The target is a cytochrome c domain-containing protein from a Gammaproteobacteria bacterium: MTVGRTLYEEGDLTSDIPSCKSCHGMPDTKTVSSLTPKLHGLNIDVVVSQLKRYKNGIRNNDEDGVMRAIAEKLSEEQIKSLSQYIWMLGAE

Our starting design is a helical minibinder of 87 residues: SRRRRREARRLIRYVVRKYADGKINISNALDDLLMITPNALREFPEYRPSDANKRRALEIMREADRILRRLSDVDEAARRIVDLIFN

Structure prediction before any mutation:
Amino acid sequence: MTVGRTLYEEGDLTSDIPSCKSCHGMPDTKTVSSLTPKLHGLNIDVVVSQLKRYKNGIRNNDEDGVMRAIAEKLSEEQIKSLSQYIWMLGAE
Amino acid sequence: SRRRRREARRLIRYVVRKYADGKINISNALDDLLMITPNALREFPEYRPSDANKRRALEIMREADRILRRLSDVDEAARRIVDLIFN
């Protein structure tokens, strides 16, 4: 099981990283709200870039700062592994 | 699907409205629109990640940038962006 799969499906309680699935869902489920995008199948480089833009504060229109706070906790290696898993979810 | 397309339209209109009202800047509006673009691309047969998919998404964002910078009517701009993403 990859780091990205574990982070997406379970999160990381020791680092206070909630699962991505709890808000963004799985391919066959709904997101937590209409303003929360489905992620499955997104281009790997797009996911990496957008998470890095949250992490660096350039993308800052998440009203409660939820995505910025999550991205701040992710390493670049974790971002890459998540992006690969997110892309692979679109294959299913 | 028609449901995903309708949901994408609602989200696009919401983003354009926020930009028109000055609540987000152009860069963040484009960030939001980019997240919608992959849903349209998923209607094609699956294939390996490629620079072509990334280039297509970026080309769509360049056109969306032009539409937003010339914004005069929120509904018209949103419709044009929907057509851009889903054509």

The site has a polar side, with target Gln50, Arg53, Arg59, Asn60 and Asn61, and a greasier side, with target Leu35, Pro37, Leu42 and Val46. The binder's second helix lies across both, flanked by its first and third helices.

Every structure and outcome here is computed, so what we say about binding is prediction rather than measurement. Each step mutates the incumbent, the best binder so far.

## Step 1: N39E, K54A, L58Y, R66E

Binder Asn39 grazes target Lys38, and binder Lys54 forms a salt bridge with target Asp45. Binder Leu58 and Arg66 make no lasting contact.

The predicted effect is positive, and all four mutations carry forward. The salt bridge goes, but on the third helix Ala54 brushes target Asn43 and Tyr58 rests against target Val46. Covering that valine may help, though we cannot separate the mutations.

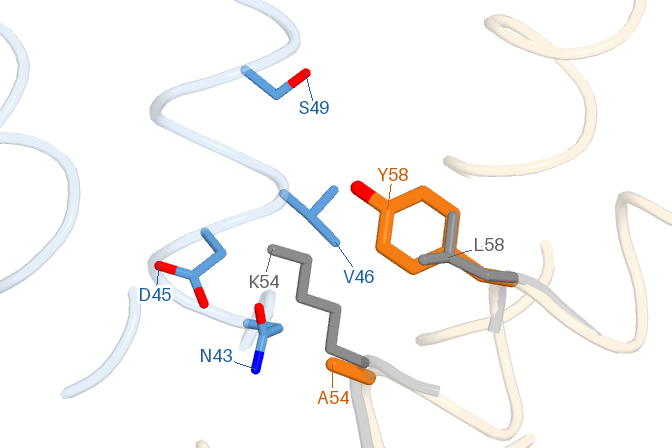
K54A and L58Y, with old side chains gray, new ones orange, and target Asn43, Asp45 and Val46 blue. The close-ups each come from a single predicted structure, whose polar contacts are dashed; a bond that most other predictions lack is treated as absent in the text.

## Step 2: L11Q, S27G, M35R, R42L

Binder Leu11 touches target Leu35, and binder Ser27 hydrogen-bonds to target Arg53. Binder Met35 lies against target Pro37 and Leu42, while binder Arg42 skims target His40 and Gly41.

Here the predicted effect is strongly negative, and the binder cannot be placed reliably. Putting arginine's charge into a nonpolar patch is one plausible cause.

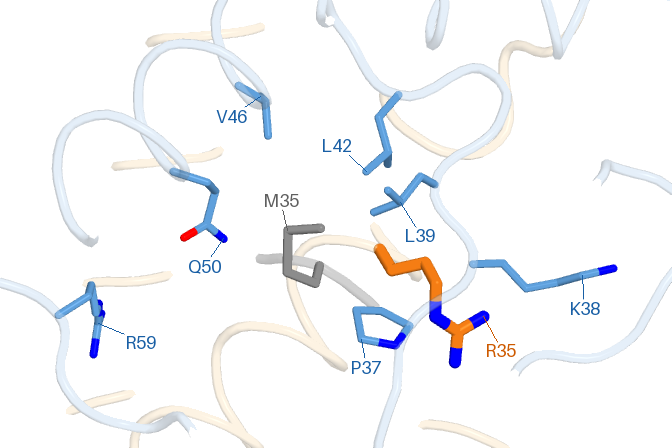
M35R near target Pro37, Leu42 and Gln50.

## Step 3: P38L, R42I, D73S, R79E

Binder Pro38 only just reaches target Leu42, and binder Arg42 skims target His40 and Gly41. Binder Asp73 and Arg79 have no regular target partner.

We get a large positive predicted effect, and this becomes the incumbent. The pose shifts: binder Leu38 meets target Leu42 and Val46, and binder Ile42 meets target Gly41 and Leu42. Binder Glu39 settles against target Lys38, and binder Asp51 and Ala54 engage target Asn43, although some older contacts loosen. Better hydrophobic coverage is the likely reason, but no mutation is tested alone.

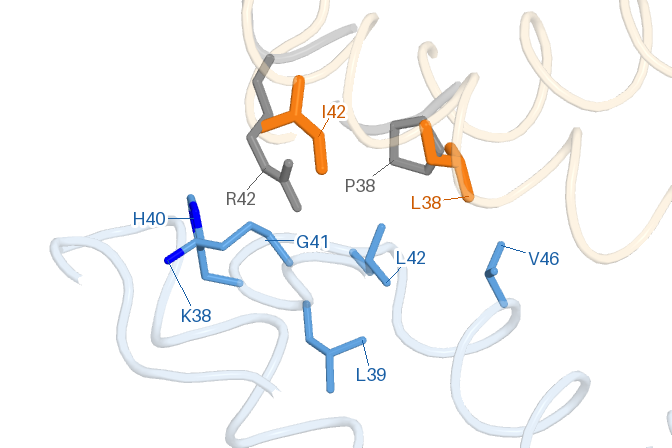
R42I and P38L beside target Gly41, Leu42 and Val46.

## Step 4: A54Y

Binder Ala54 sits against target Asn43. What happens with an aromatic ring there?

The predicted effect is negative. Tyr54 reaches target Asn43 and Val46, but binder Asp51 loses its hydrogen bond to the former and binder Tyr58 its hold on the latter. The ring seems to displace its neighbors.

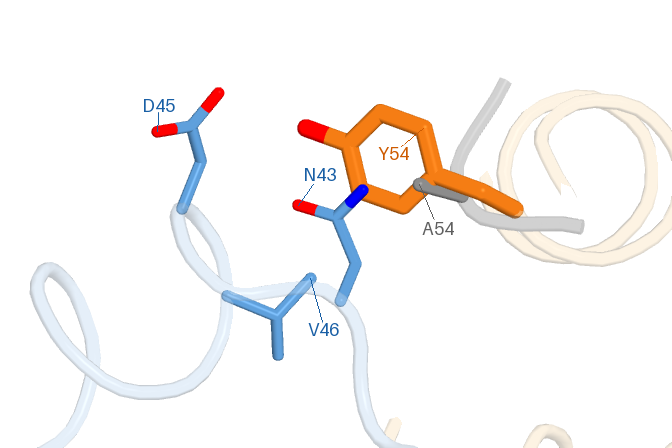
A54Y with target Asn43, Asp45 and Val46.

## Step 5: L11I, D32H, M35Y, L38N

Binder Leu11 now touches target Ser34. Binder Asp32 pairs with target Arg59 and hydrogen-bonds to target Asn61, while binder Met35 and Leu38 together cover target Pro37, Leu42 and Val46.

This combination has a strongly negative predicted effect and yields no trustworthy complex. Giving up both a salt bridge and a hydrophobic side chain could explain it.

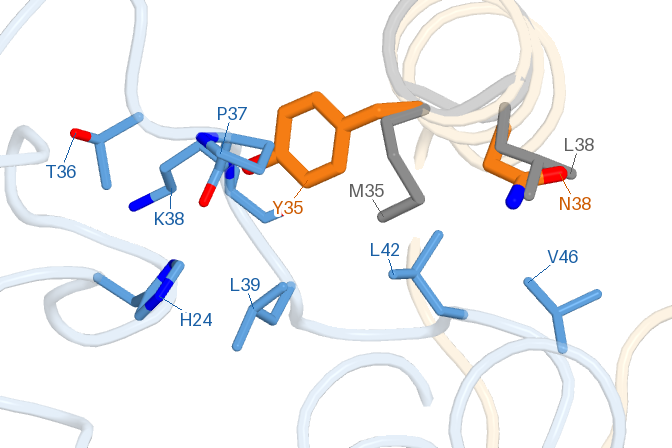
M35Y and L38N, overlaid on the earlier pose, near target Pro37, Leu42 and Val46.

## Step 6: N28L, L34F, I42Y, A54R

Binder Asn28 hydrogen-bonds to the backbone of target Asn60 and leans on target Asn61. Binder Leu34 grazes target Val46 and Gln50, binder Ile42 covers target Gly41 and Leu42, and binder Ala54 touches target Asn43.

The predicted effect is sharply negative, with no dependable pose. Leucine's side chain cannot hydrogen-bond, and the other mutations add bulk; either might be responsible.

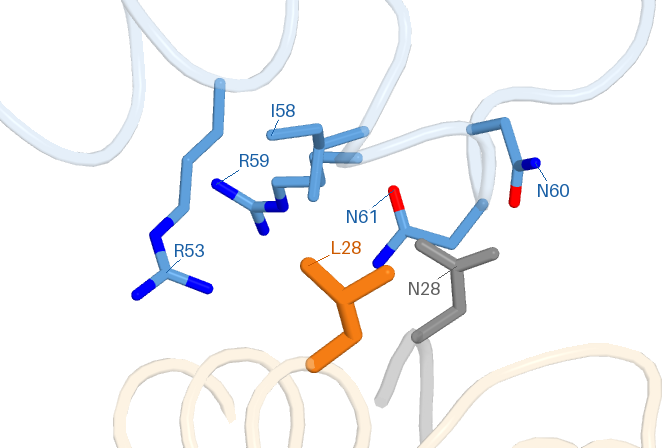
N28L beside target Arg59, Asn60 and Asn61.

## Step 7: D31E

Binder Asp31 hydrogen-bonds to target Gln50, forms a salt bridge with target Arg53 and lies against target Arg59. Glutamate keeps the charge and adds a methylene.

That brings a large negative predicted effect, and the placement becomes uncertain. Apparently the carboxylate must also sit at a particular distance from the helix.

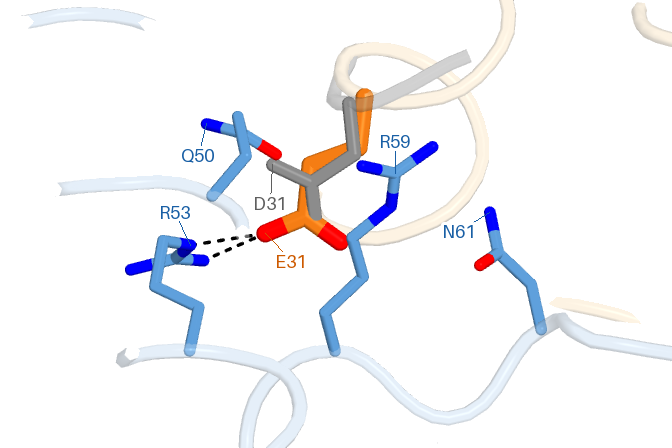
D31E among target Gln50, Arg53 and Arg59.

## Step 8: Y14W, D31W, D32Q, E39L

Binder Tyr14 rests on target Leu35, and binder Glu39 on target Lys38. Binder Asp31 and Asp32 pair with target Arg53 and Arg59, respectively.

The predicted effect is heavily negative, and no clear binding mode emerges. Removing three acids that face positive charges probably contributes.

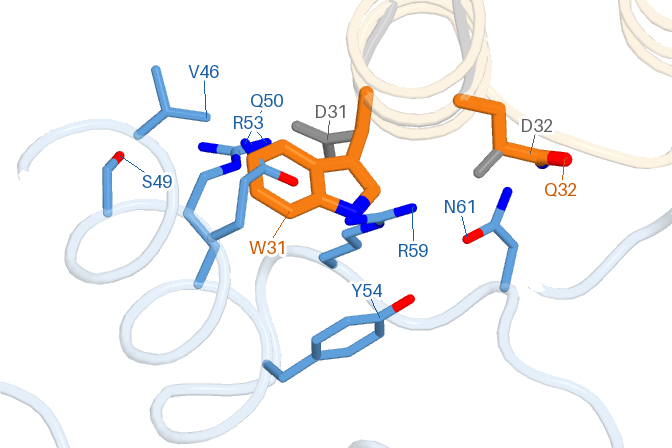
D31W and D32Q, overlaid on the earlier pose, near target Arg53 and Arg59.

## Step 9: N28H

Back to binder Asn28, which holds the target loop at Asn60 and Asn61. Histidine offers hydrogen-bonding atoms on a ring.

Its predicted effect is strongly negative, leaving no reliable contacts to inspect. The ring may be unable to reproduce the small amide's geometry.

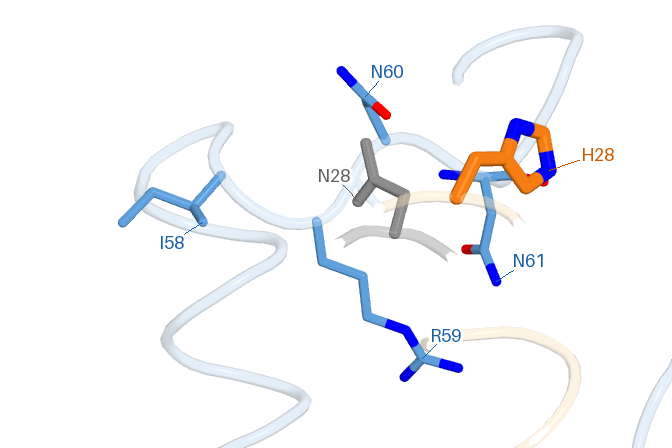
N28H beside target Asn60 and Asn61.

## Step 10: N28K

Now the same asparagine, bonded to the backbone of target Asn60, becomes a long, flexible lysine.

Again we see a large negative predicted effect and an unresolved pose. Poor fit would explain both substitutions, and nearby target Arg59 may also repel lysine.

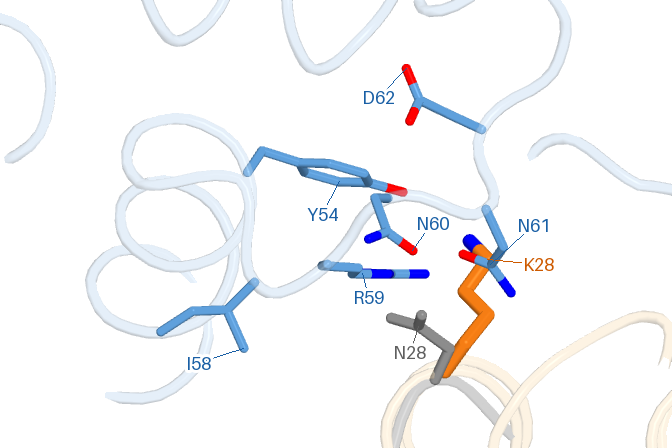
N28K, overlaid on the earlier pose, near target Arg59, Asn60 and Asn61.

## Step 11: A54Q

Binder Ala54, touching target Asn43, receives an amide side chain.

The predicted effect is negative. Gln54 does hydrogen-bond to that asparagine, but binder Met35 leaves target Pro37, and binder Ile42 leaves target Gly41 and Leu42. As with tyrosine, a larger residue seems to gain locally at the expense of packing elsewhere.

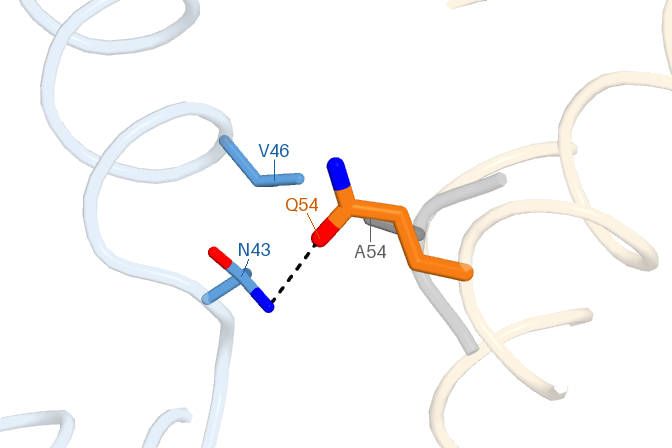
A54Q with target Asn43 and Val46.

## Step 12: L11I, D31S, L38P, Y58W

Binder Leu11 touches target Ser34, and binder Asp31 engages target Gln50, Arg53 and Arg59. Binder Leu38 covers target Leu42 and shares target Val46 with binder Tyr58.

Together these have a strongly negative predicted effect, without a credible pose. Serine lacks the charge for a salt bridge, and proline offers less nonpolar reach; both may matter.

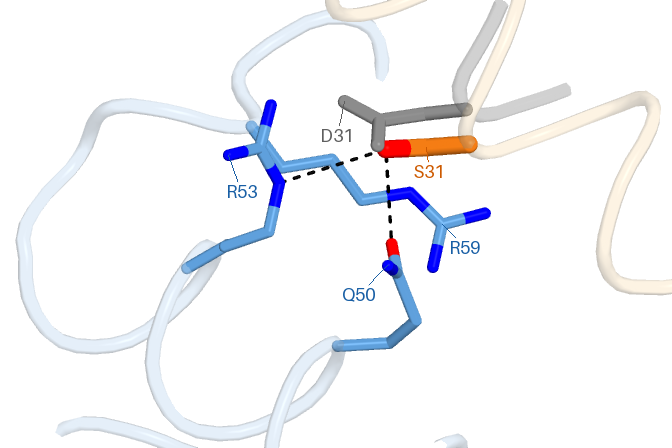
D31S facing target Gln50, Arg53 and Arg59.

## Step 13: S27Y, N28T, A54T, Y58T

Binder Ser27 and Asn28 hydrogen-bond to target Arg53 and Asn60, respectively. Binder Ala54 and Tyr58 rest against target Asn43 and Val46.

The predicted effect is negative by a wide margin, and the complex is poorly defined. Replacing Asn28 is a reasonable suspect, given the single mutations there.

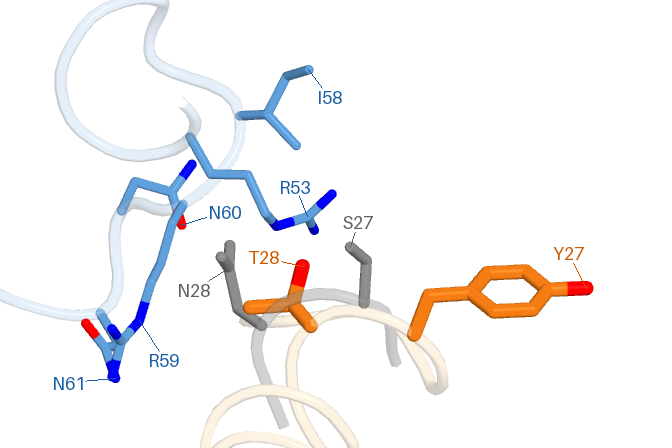
N28T and S27Y near target Arg53, Asn60 and Asn61.

## Step 14: L34R

Binder Leu34 makes only glancing contact with target Val46 and Gln50.

Arginine here has a large negative predicted effect, with no convincing pose. Perhaps its long, charged side chain suits neither the valine nor the arginine-rich surface nearby.

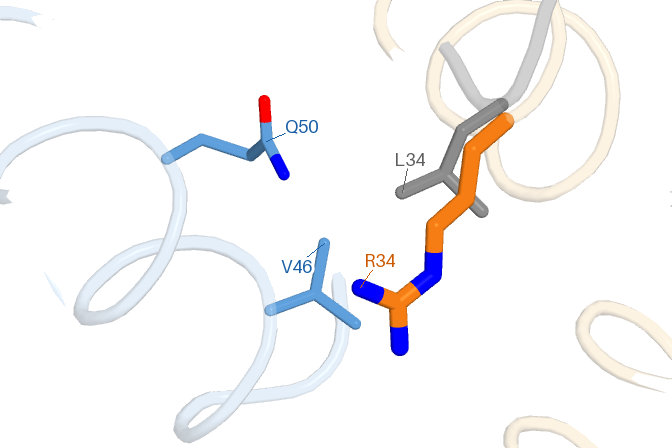
L34R with target Val46 and Gln50.

## Step 15: L11I, I24K, N28Q, L38R

Binder Leu11 touches target Ser34. Binder Ile24 and Asn28 lean on target Asn61, with Asn28 also bonding to target Asn60. Binder Leu38 covers target Leu42 and Val46.

The predicted effect is strongly negative, and the placement is unreliable. Two nonpolar residues become charged and the amide lengthens, any of which could disrupt the fit.

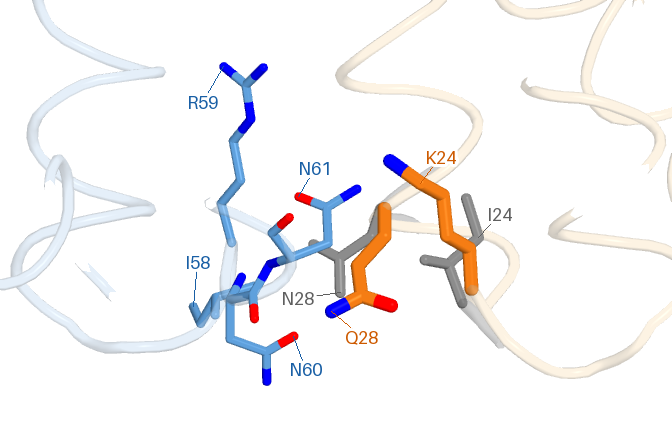
N28Q and I24K, overlaid on the earlier pose, near target Asn60 and Asn61.

## Step 16: L34Q

This time binder Leu34, lightly touching target Val46 and Gln50, becomes polar but stays neutral.

The predicted effect comes out negative. Gln34 hydrogen-bonds to target Gln50 and binder Met35 regains target Leu42, but binder Tyr58 loses target Val46. The gains may not repay uncovering that valine.

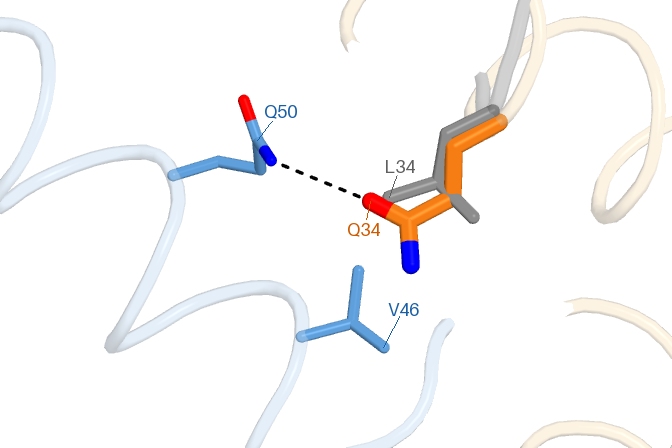
L34Q with target Val46 and Gln50.

## Step 17: F44M

Binder Phe44 lies in the loop after the second helix, without any persistent target contact.

The predicted effect is positive, so Met44 joins the incumbent. It has no lasting target contact either, while target Asn43 switches its hydrogen bond from binder Asp51 to the backbone of binder Ser50. The loop may settle differently, but the contacts do not really explain the gain.

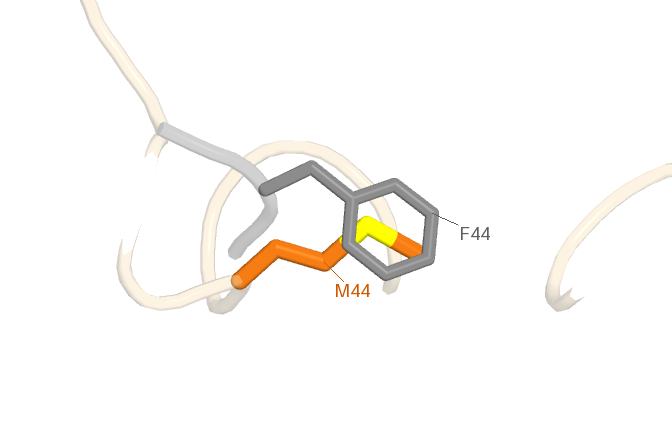
F44M, with no target residue close enough to draw.

## Step 18: L34F

Binder Leu34 still grazes target Val46 and Gln50. Phenylalanine keeps it hydrophobic and adds size.

We find a strongly negative predicted effect. Phe34 presses against target Val46, which binder Tyr58 loses, while binder Leu11 and Asn28 gain contacts. Crowding around the valine is plausible, though it hardly accounts for so large a drop.

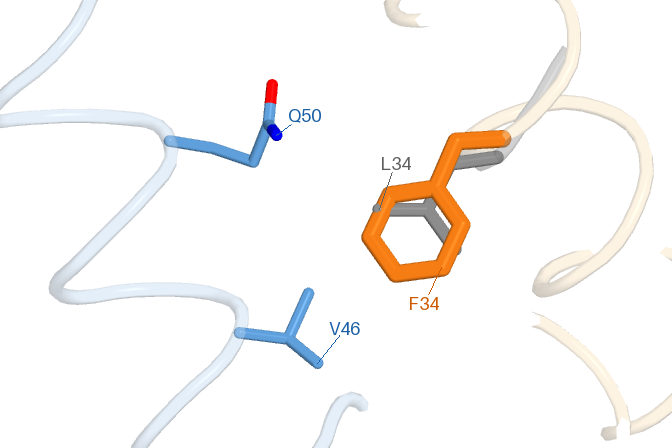
L34F with target Val46 and Gln50.

## Step 19: L11I, Y14D, N28T, E43D

Binder Leu11 brushes target Ser34 and Leu35, and binder Tyr14 rests on the latter. Binder Asn28 holds target Asn60 and Asn61, and binder Glu43 skims target Lys38.

The predicted effect is steeply negative, with no secure pose. Losing the asparagine's hydrogen bonds or the tyrosine's packing could be the cause.

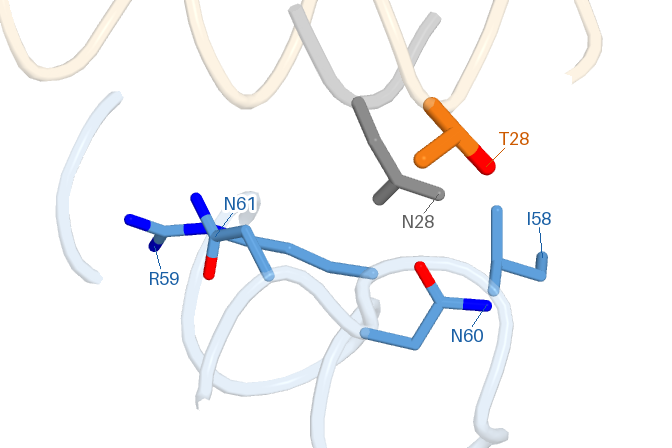
N28T beside target Arg59, Asn60 and Asn61.

## The design and its target

The best design overall comes from step 17. It carries P38L, N39E, R42I, F44M, K54A, L58Y, R66E, D73S and R79E, whose combined predicted effect is strongly positive, and its interface is modeled with confidence.

Here is its sequence: SRRRRREARRLIRYVVRKYADGKINISNALDDLLMITLEALIEMPEYRPSDANARRAYEIMREADEILRRLSSVDEAAERIVDLIFN

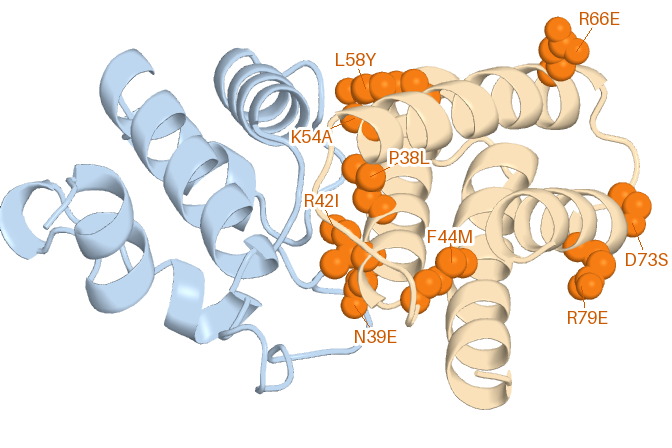
The whole final complex, with the target pale blue, the binder pale orange and mutated side chains as orange spheres.

So what does this target want? On its polar side, the predictions favor short, precisely placed side chains: binder Asn28 against the target's Asn60 backbone, and binder Asp31 and Asp32 against target Arg53 and Arg59, supported by binder Ser27. The evidence is firmest for positions 28 and 31, where single mutations, even aspartate to glutamate, are very costly.

On the greasy side, they favor hydrophobic cover: binder Met35, Leu38 and Ile42 over target Pro37, Leu42 and Val46, flanked by binder Tyr14 and Tyr58. That evidence comes from grouped mutations. Single mutations favor leucine at binder position 34, a small alanine at 54 and, away from the interface, methionine at 44.

The predictions argue against lengthening the polar anchors, putting positive charge at binder positions 28 or 34, and adding bulk at 34 or 54, where a new contact tends to come at the price of existing packing.